Side-chain edits in a nanobody against nucleoside diphosphate kinase regulator

The target was the nucleoside diphosphate kinase regulator from Gammaproteobacteria. Its site combined a hydrophobic patch of strand and helix residues, an adjoining loop, and a helix carrying several charges.

Target sequence: MNLEPEIFICETDYDQLNSFLSRQASNQDIHLLMAELDRAEIIPTNEMPDNVVRMYSEVTFTVSTTGKTFSAQLVYPNEVSSRDTISILSPVGSALLGLSVGQSIEWPLSIDRRTLVKIENVNNSHIDK

Starting nanobody: QVQLVESGGGLVQAGGSLTLSCVASGRTSGIVDMGWFRQAPGKEREFVAAINLFFDDKNYADSVKGRFTISRDDAKNTVYLQMNSLKPEETAVYYCAALLRRPDGRRGSFDTYWGQGTQVTVSS

Structure prediction before any mutation:
């Protein structure tokens, strides 16, 4: 039984992410992203559903316990500019990659308390296929 | 690996105030949540306060709401606990805790790291 959700990553993102990782000094932040890539199902970019989080997706998600809604674009670390962007190397960013609208992941509020982070919307219309 | 170092504990009279600090070092970019627990002699460790570092959500035990405030300084990798109107029963060792996503683990898997603790003594 697999306790983790299945995720999909298009070939374009997989290749670009691996190229990016090959240029980074080895550290635990890149290991977090490498582990996500190792678990991903890789599909042709032209077959990638529009509702899946990709690199450069504009993602809207909700924290269920507080009802707060967040919107940000998933980017590479050198492209982070404000709270409107999330680094792919961040704990949140690496966890969002490959999720579909309607999927949720568990996230901590504290050591003893968890919430769900639910993907409400993914806008990929600005990304070339 | 993260290392957490608490400071700011000490002796204070009932009704007084203290500010605790917790400085994180090591793999700090992987931290998702930081908080405070306390353990009085002969009692189990209990939750005091926590802050989610991305969502900025703050959570408090009912017994401290309105008197304690958790805050952070990301530039210093530091979390603070401002404790006002302290009561003698709040005498305890206060521990900083951090949750990190496992670098090679499953999504939703987190490791907990603890500091060594700082003594807070509230006298009558």
């Amino acid at each position: 039984m697999n306790l983790e959700p299945e995720i999909f990553i298009c070939e374009t993102d997989y290749d670009q992410l691996n190229s990016f990782l090959s240029r980074q000094a080895s550290n635990q932040d890149i290991h977090l992203l490498m582990a996500e890539l190792d678990r991903a199902e890789i599909i042709p970019t032209n077959e990638m559903p529009d509702n899946v989080v990709r690199m450069y997706s504009e993602v809207t998600f909700t924290v269920s316990t507080t009802g707060k809604t967040f919107s940000a674009q998933l980017v590479y670390p050198n492209e982070v500019s404000s709270r409107d962007t999330i680094s792919i190397l961040s704990p949140v960013g690496s966890a969002l990659l490959g999720l579909s609208v309607g999927q949720s992941i568990e996230w901590p509020l504290s050591i003893d308390r968890r919430t769900l982070v639910k993907i409400e919307n993914v806008n990929n219309s600005h990304i070339d296929k | 690996q993260v290392q957490l170092v608490e400071s700011g504990g000490g002796l204070v009279q009932a009704g007084g105030s203290l500010t605790l600090s917790c400085v994180a070092s090591g793999r700090t970019s992987g931290i998702v949540d930081m908080g405070w627990f306390r353990q009085a002699p002969g009692k189990e460790r209990e939750f005091v306060a926590a802050i989610n570092l991305f969502f900025d959500d703050k959570n408090y035990a009912d017994s401290v709401k309105g008197r304690f405030t958790i805050s952070r300084d990301d530039a210093k990798n530091t979390v603070y606990l401002q404790m006002n109107s302290l009561k003698p029963e709040e005498t305890a060792v206060y521990y900083c805790a951090a949750l990190l996503r496992r670098p090679d683990g499953r999504r939703g898997s987190f490791d907990t790291y603890w500091g060594q603790g700082t003594q807070v003594t509230v006298s009558s």

Numbering runs sequentially along each chain rather than by an antibody scheme. All structures and binding effects here were computed, and none was measured. Each variant was built on and compared with the best design so far, called the reference. Edits always refer to binder residues.

1. With Phe54 to Leu and Asp56 to Ser in CDR2, predicted affinity fell. Phe54 had rested against the target's Phe61, Ile86 and Val92, whereas Leu reached Val92 and Trp107. Asp56 had only grazed target Lys68, so the lost ring seemed the likelier cause, though the edits were not separated.

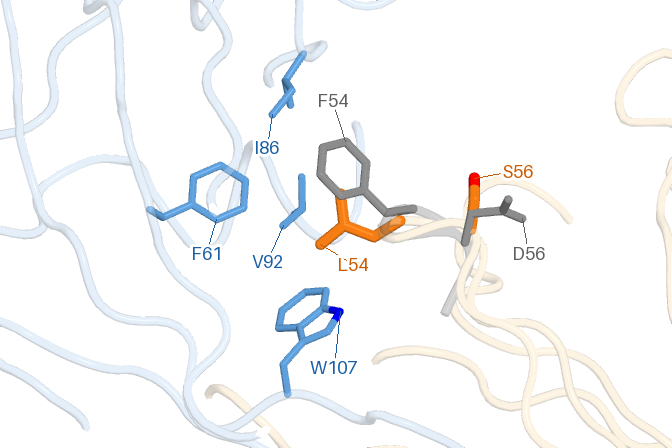
Phe54 to Leu and Asp56 to Ser, with old side chains gray, new ones orange, and target Phe61, Ile86, Val92 and Trp107 blue. Here and below, any dashes link polar atoms that lie close in one sampled model; the discussion ignores those that don't recur across predictions.

2. For Phe55 to Tyr in CDR2, computed affinity was lower than the reference's. Phe55 had nestled among the target's Phe61, Val63, Phe70, Trp107 and Val117. The variant could not be placed reliably, perhaps because this greasy pocket offered a hydroxyl no partner.

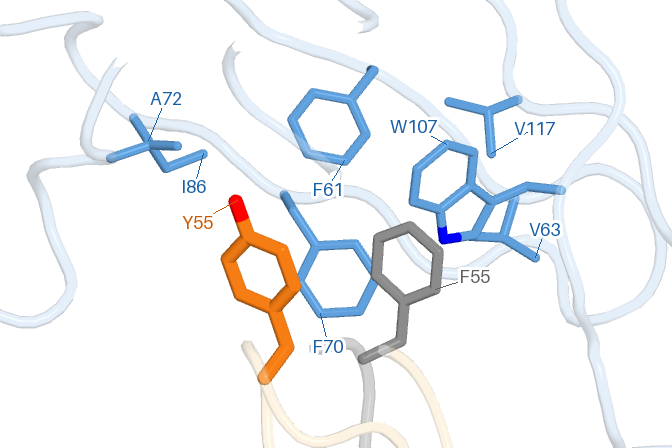
Phe55 to Tyr, with target residues including Phe61, Val63, Phe70 and Trp107.

3. The variant with Asp57 to Glu in CDR2 and Phe110 to Leu in CDR3 was predicted to bind far worse. Asp57 had formed a salt bridge with target Lys68, and Phe110 had lain against target Trp107 and Pro108. No dependable complex emerged; either the longer acid or the missing ring could have spoiled the fit.

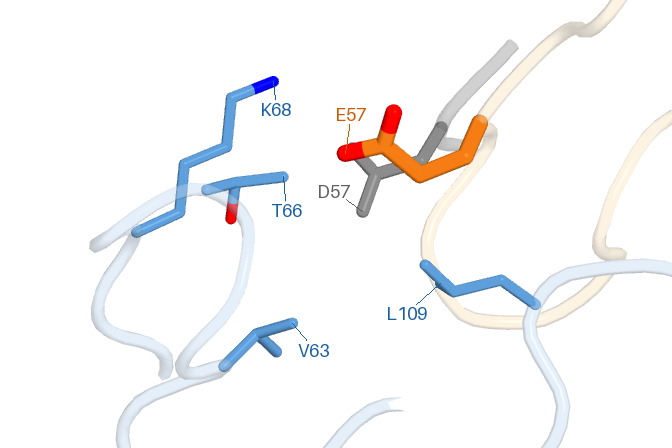
Asp57 to Glu, with target Val63, Thr66, Lys68 and Leu109.

4. Putting in Asn52 to Tyr in CDR2 and Phe110 to Asn cut predicted affinity sharply. Asn52 had hydrogen-bonded to the backbone of target Pro108, which bulky Tyr probably could not reproduce, while Asn110 replaced a hydrophobic contact residue with a polar one. The new binding geometry was uncertain.

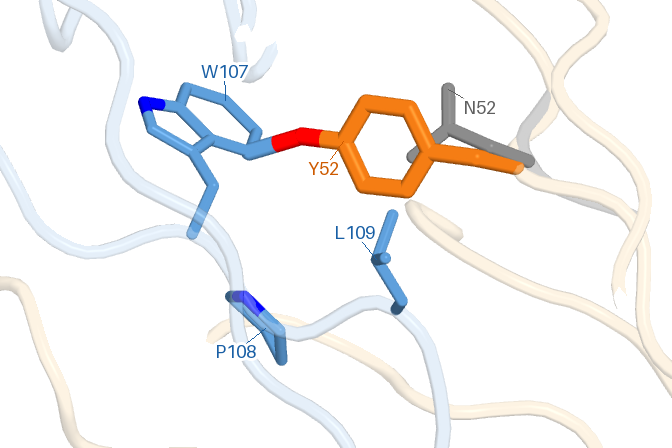
Asn52 to Tyr, with target Trp107, Pro108 and Leu109.

5. For Arg27 to Ile in CDR1 and Arg101 to Glu in CDR3, modelled affinity was far lower. Arg27 had paired with target Asp29. Arg101 had bridged to target Glu36, hydrogen-bonded to Ser94 and the Pro91 backbone, and leaned on Leu32 and Trp107. The variant had no trustworthy placement, plausibly because it removed positive charge facing acids and added a repelling carboxylate.

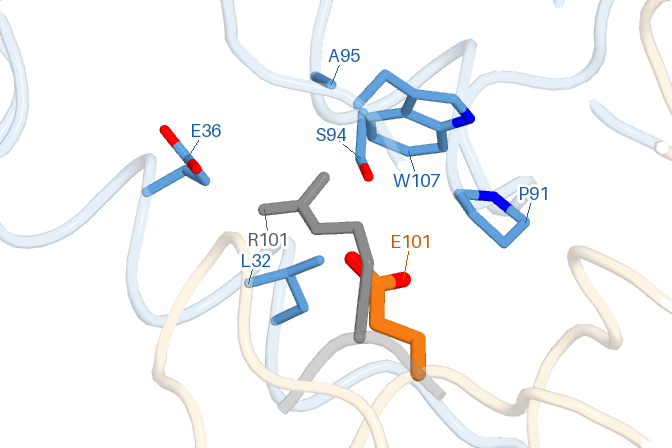
Arg101 to Glu, with target residues including Glu36, Pro91, Ser94 and Trp107.

6. The Phe55 to Ile and Phe110 to Met variant was computed to bind far worse, and its position on the target was unresolved. Both rings had touched target Trp107. Since the replacements were also hydrophobic, shape or aromaticity probably mattered at one or both positions.

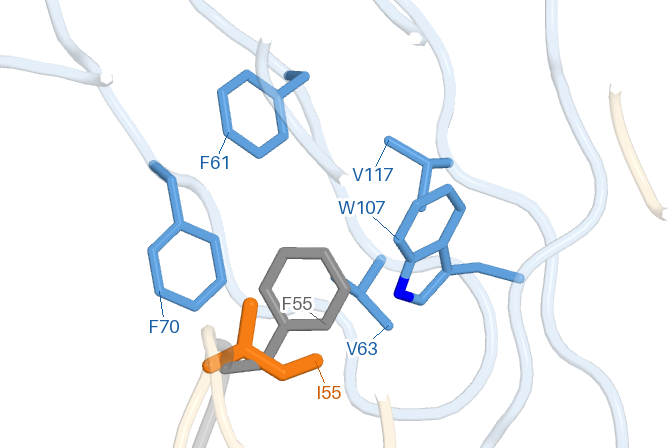
Phe55 to Ile, laid onto the earlier design's pose, with target Phe61, Val63, Phe70, Trp107 and Val117.

7. When Arg102 to Val and Asp104 to Glu went into CDR3, predicted affinity rose, and both edits entered the reference. Position 102 skimmed target Leu32 before and after, while position 104 lost a faint touch on target Ala35. Binder Pro103 shifted from target Gln28 to His31 and Leu32, and binder Arg72 no longer sat near the like-charged target Arg83. The edited residues' own contacts did not explain the gain.

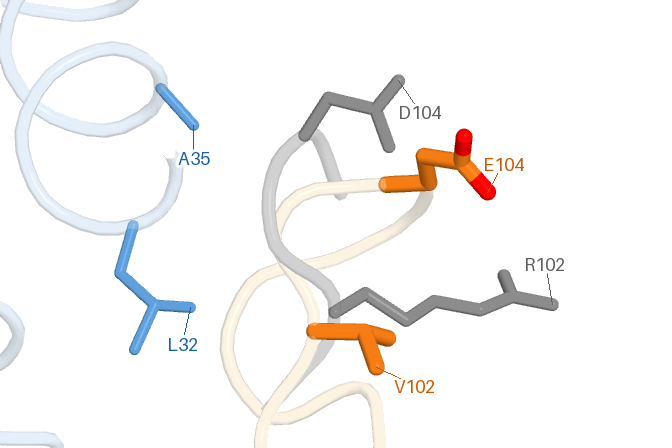
Arg102 to Val and Asp104 to Glu, with target Leu32 and Ala35.

8. For Gly30 to Leu in CDR1 and Pro103 to Val in CDR3, expected affinity was higher, and both were kept. Leu30 settled against target Asp29, which Gly had hardly reached. Val103 retained the target's His31 and Leu32 and added Ala35. Binder Arg101 gained a salt bridge to target Glu4 but lost its Ser94 bond, and binder Arg107 lost its bridge to target Glu36. Added packing from either edit may have outweighed those losses.

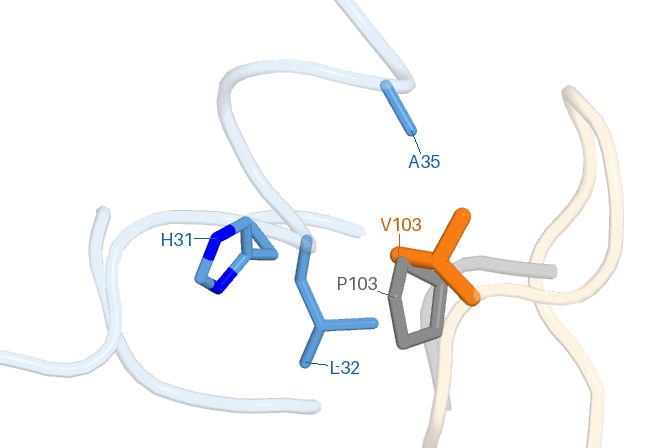
Pro103 to Val, with target His31, Leu32 and Ala35.

9. The variant with Phe54 to Met and Asn59 to Gly in CDR2 was predicted to bind worse. Met held on to target Val92 but not Phe61 or Ile86, and Gly gave up a hydrogen bond to target Arg113. Either loss could have been responsible, though the first echoed Leu54.

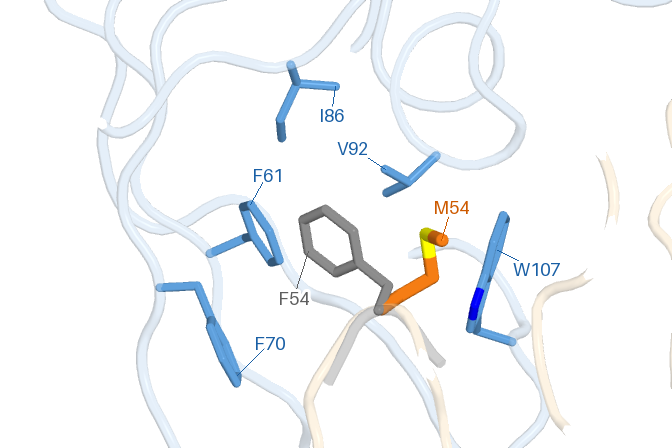
Phe54 to Met, with target residues including Phe61, Ile86 and Val92.

10. With Ala50 to Pro in CDR2 and Val102 to Phe, computed affinity dropped. Pro lost Ala's contact with target Ser110, and Phe102 still only brushed target Leu32. The salt bridges from binder Asp57 to target Lys68 and binder Arg101 to target Glu4 also disappeared. Proline may have distorted the start of CDR2.

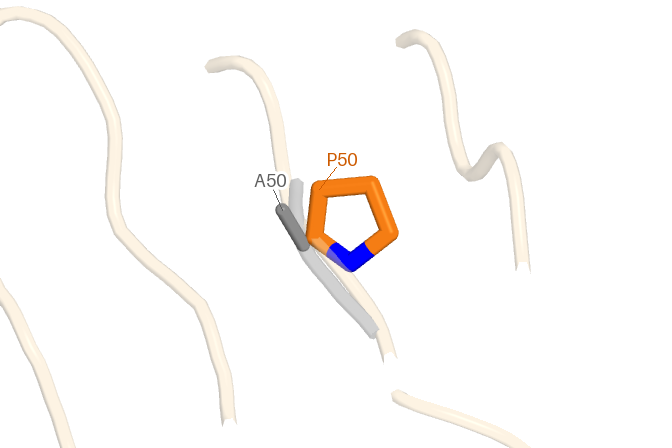
Ala50 to Pro, with the old binder laid onto the new pose and no target residue near enough to draw.

11. For Asp33 to Val alone in CDR1, predicted affinity was higher, and this became the reference. Asp had hovered at the edge of the target's Pro108 to Ser110 stretch, whereas Val packed against Ser110 and Ile111. Binder Asp57 also reached target Leu109, although binder Thr112 and Trp114 left Ile111. A small nonpolar group probably suited this loop better than an unpaired charge.

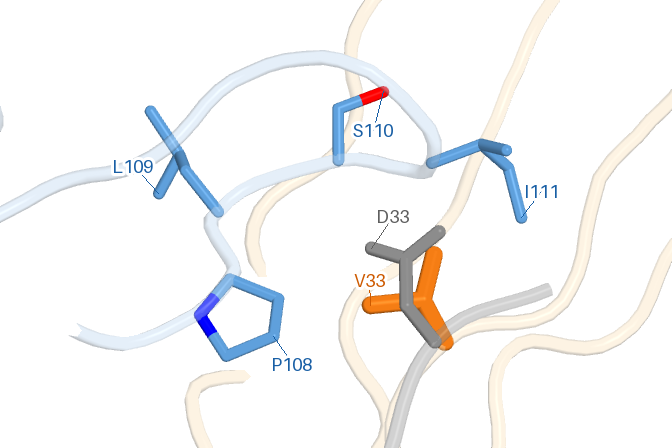
Asp33 to Val, with target Pro108, Leu109, Ser110 and Ile111.

12. The Gly108 to Pro variant, in CDR3, was predicted to bind about as well as the reference and was not kept. Gly had grazed target Glu4, while Pro sat against target Ala35. The new contact brought no evident benefit.

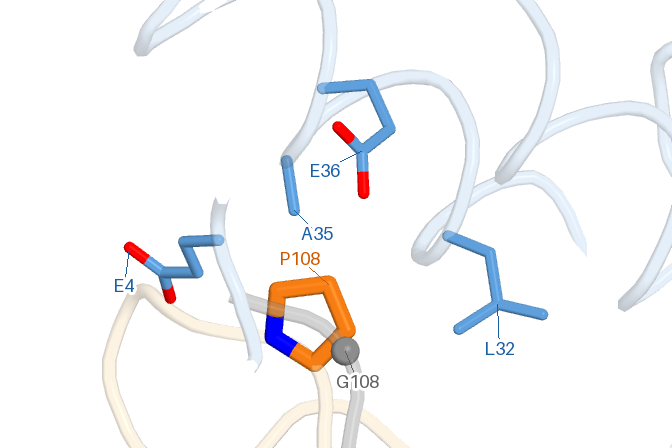
Binder Gly108 to Pro, with target Glu4, Leu32, Ala35 and Glu36.

13. Introducing Leu30 to Asp and Phe55 to Leu lowered modelled affinity. Asp30 hydrogen-bonded to target His31 but put negative charge beside Asp29. Leu55 kept the target's Val63 and Phe70 while losing Trp107 and Val117. Repulsion, an underfilled pocket or both could have explained the result.

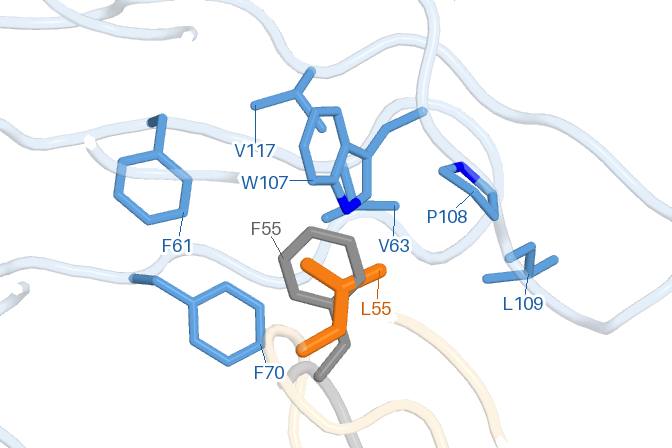
Phe55 to Leu, with target residues including Val63, Phe70, Trp107 and Val117.

14. For Ala97 to Asn and Val102 to Ile in CDR3, computed affinity was lower. These positions remained marginal to target Ile111 and Leu32, respectively, so their contacts offered no explanation. Binder Val33 slid from target Ser110 and Ile111 to Pro108 and Leu109, hinting at an indirect effect.

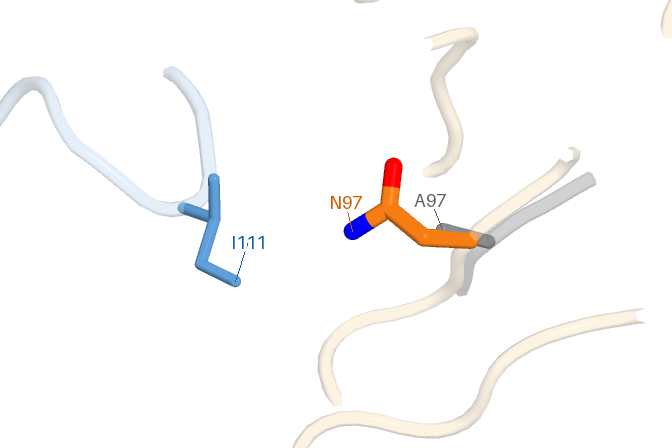
Ala97 to Asn, with target Ile111.

15. The variant with Ala50 to Tyr and, in CDR3, Arg107 to Ala was predicted to bind worse. Tyr gained packing against target Leu109 and Ser110, while Ala107 exchanged Arg's packing against target Glu4 for a backbone hydrogen bond. Binder Phe55 lost target Val117, and binder Asp57 lost Leu109. Tyr may have nudged CDR2, or the missing Arg may have mattered.

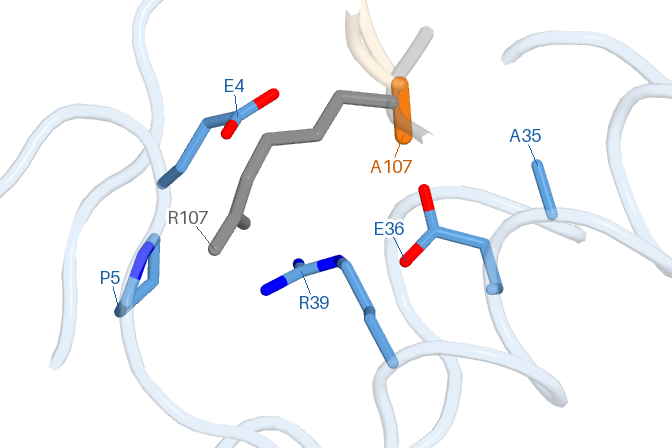
Binder Arg107 to Ala, with target residues including Glu4, Glu36 and Arg39.

The best design overall was variant 11, carrying Gly30 to Leu, Asp33 to Val, Arg102 to Val, Pro103 to Val and Asp104 to Glu. It was predicted to bind far better than the start, with a confidently modelled interface.

Final sequence: QVQLVESGGGLVQAGGSLTLSCVASGRTSLIVVMGWFRQAPGKEREFVAAINLFFDDKNYADSVKGRFTISRDDAKNTVYLQMNSLKPEETAVYYCAALLRVVEGRRGSFDTYWGQGTQVTVSS

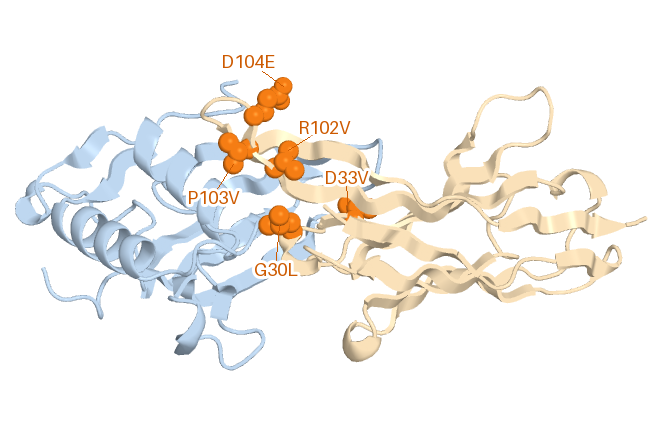
The final complex, with the target pale blue, the binder pale orange and side chains that differ from the start as orange spheres.

The predictions favored an aromatic core: Phe54 against the target's Phe61, Ile86 and Val92, Phe55 among its Val63, Phe70, Trp107 and Val117, and Phe110 on its Trp107 and Pro108. Of these, only position 55 was edited alone. Around that core they favored keeping matched polar groups, with binder Arg27 facing target Asp29, Arg101 facing target Glu36, Asp57 facing target Lys68, and Asn52 bonding to the target's backbone.

At the rim, the predictions favored aliphatic side chains, most clearly Val33 against the target loop, and also Leu30 and Val103 as a pair. Val102 and Glu104 were favored together without a clear structural reason. The changes to avoid, mostly inferred from paired edits, were a hydroxyl at binder position 55, nonaromatic replacements in the core, acids facing target Asp29 or Glu36, and proline or a bulky ring at binder position 50.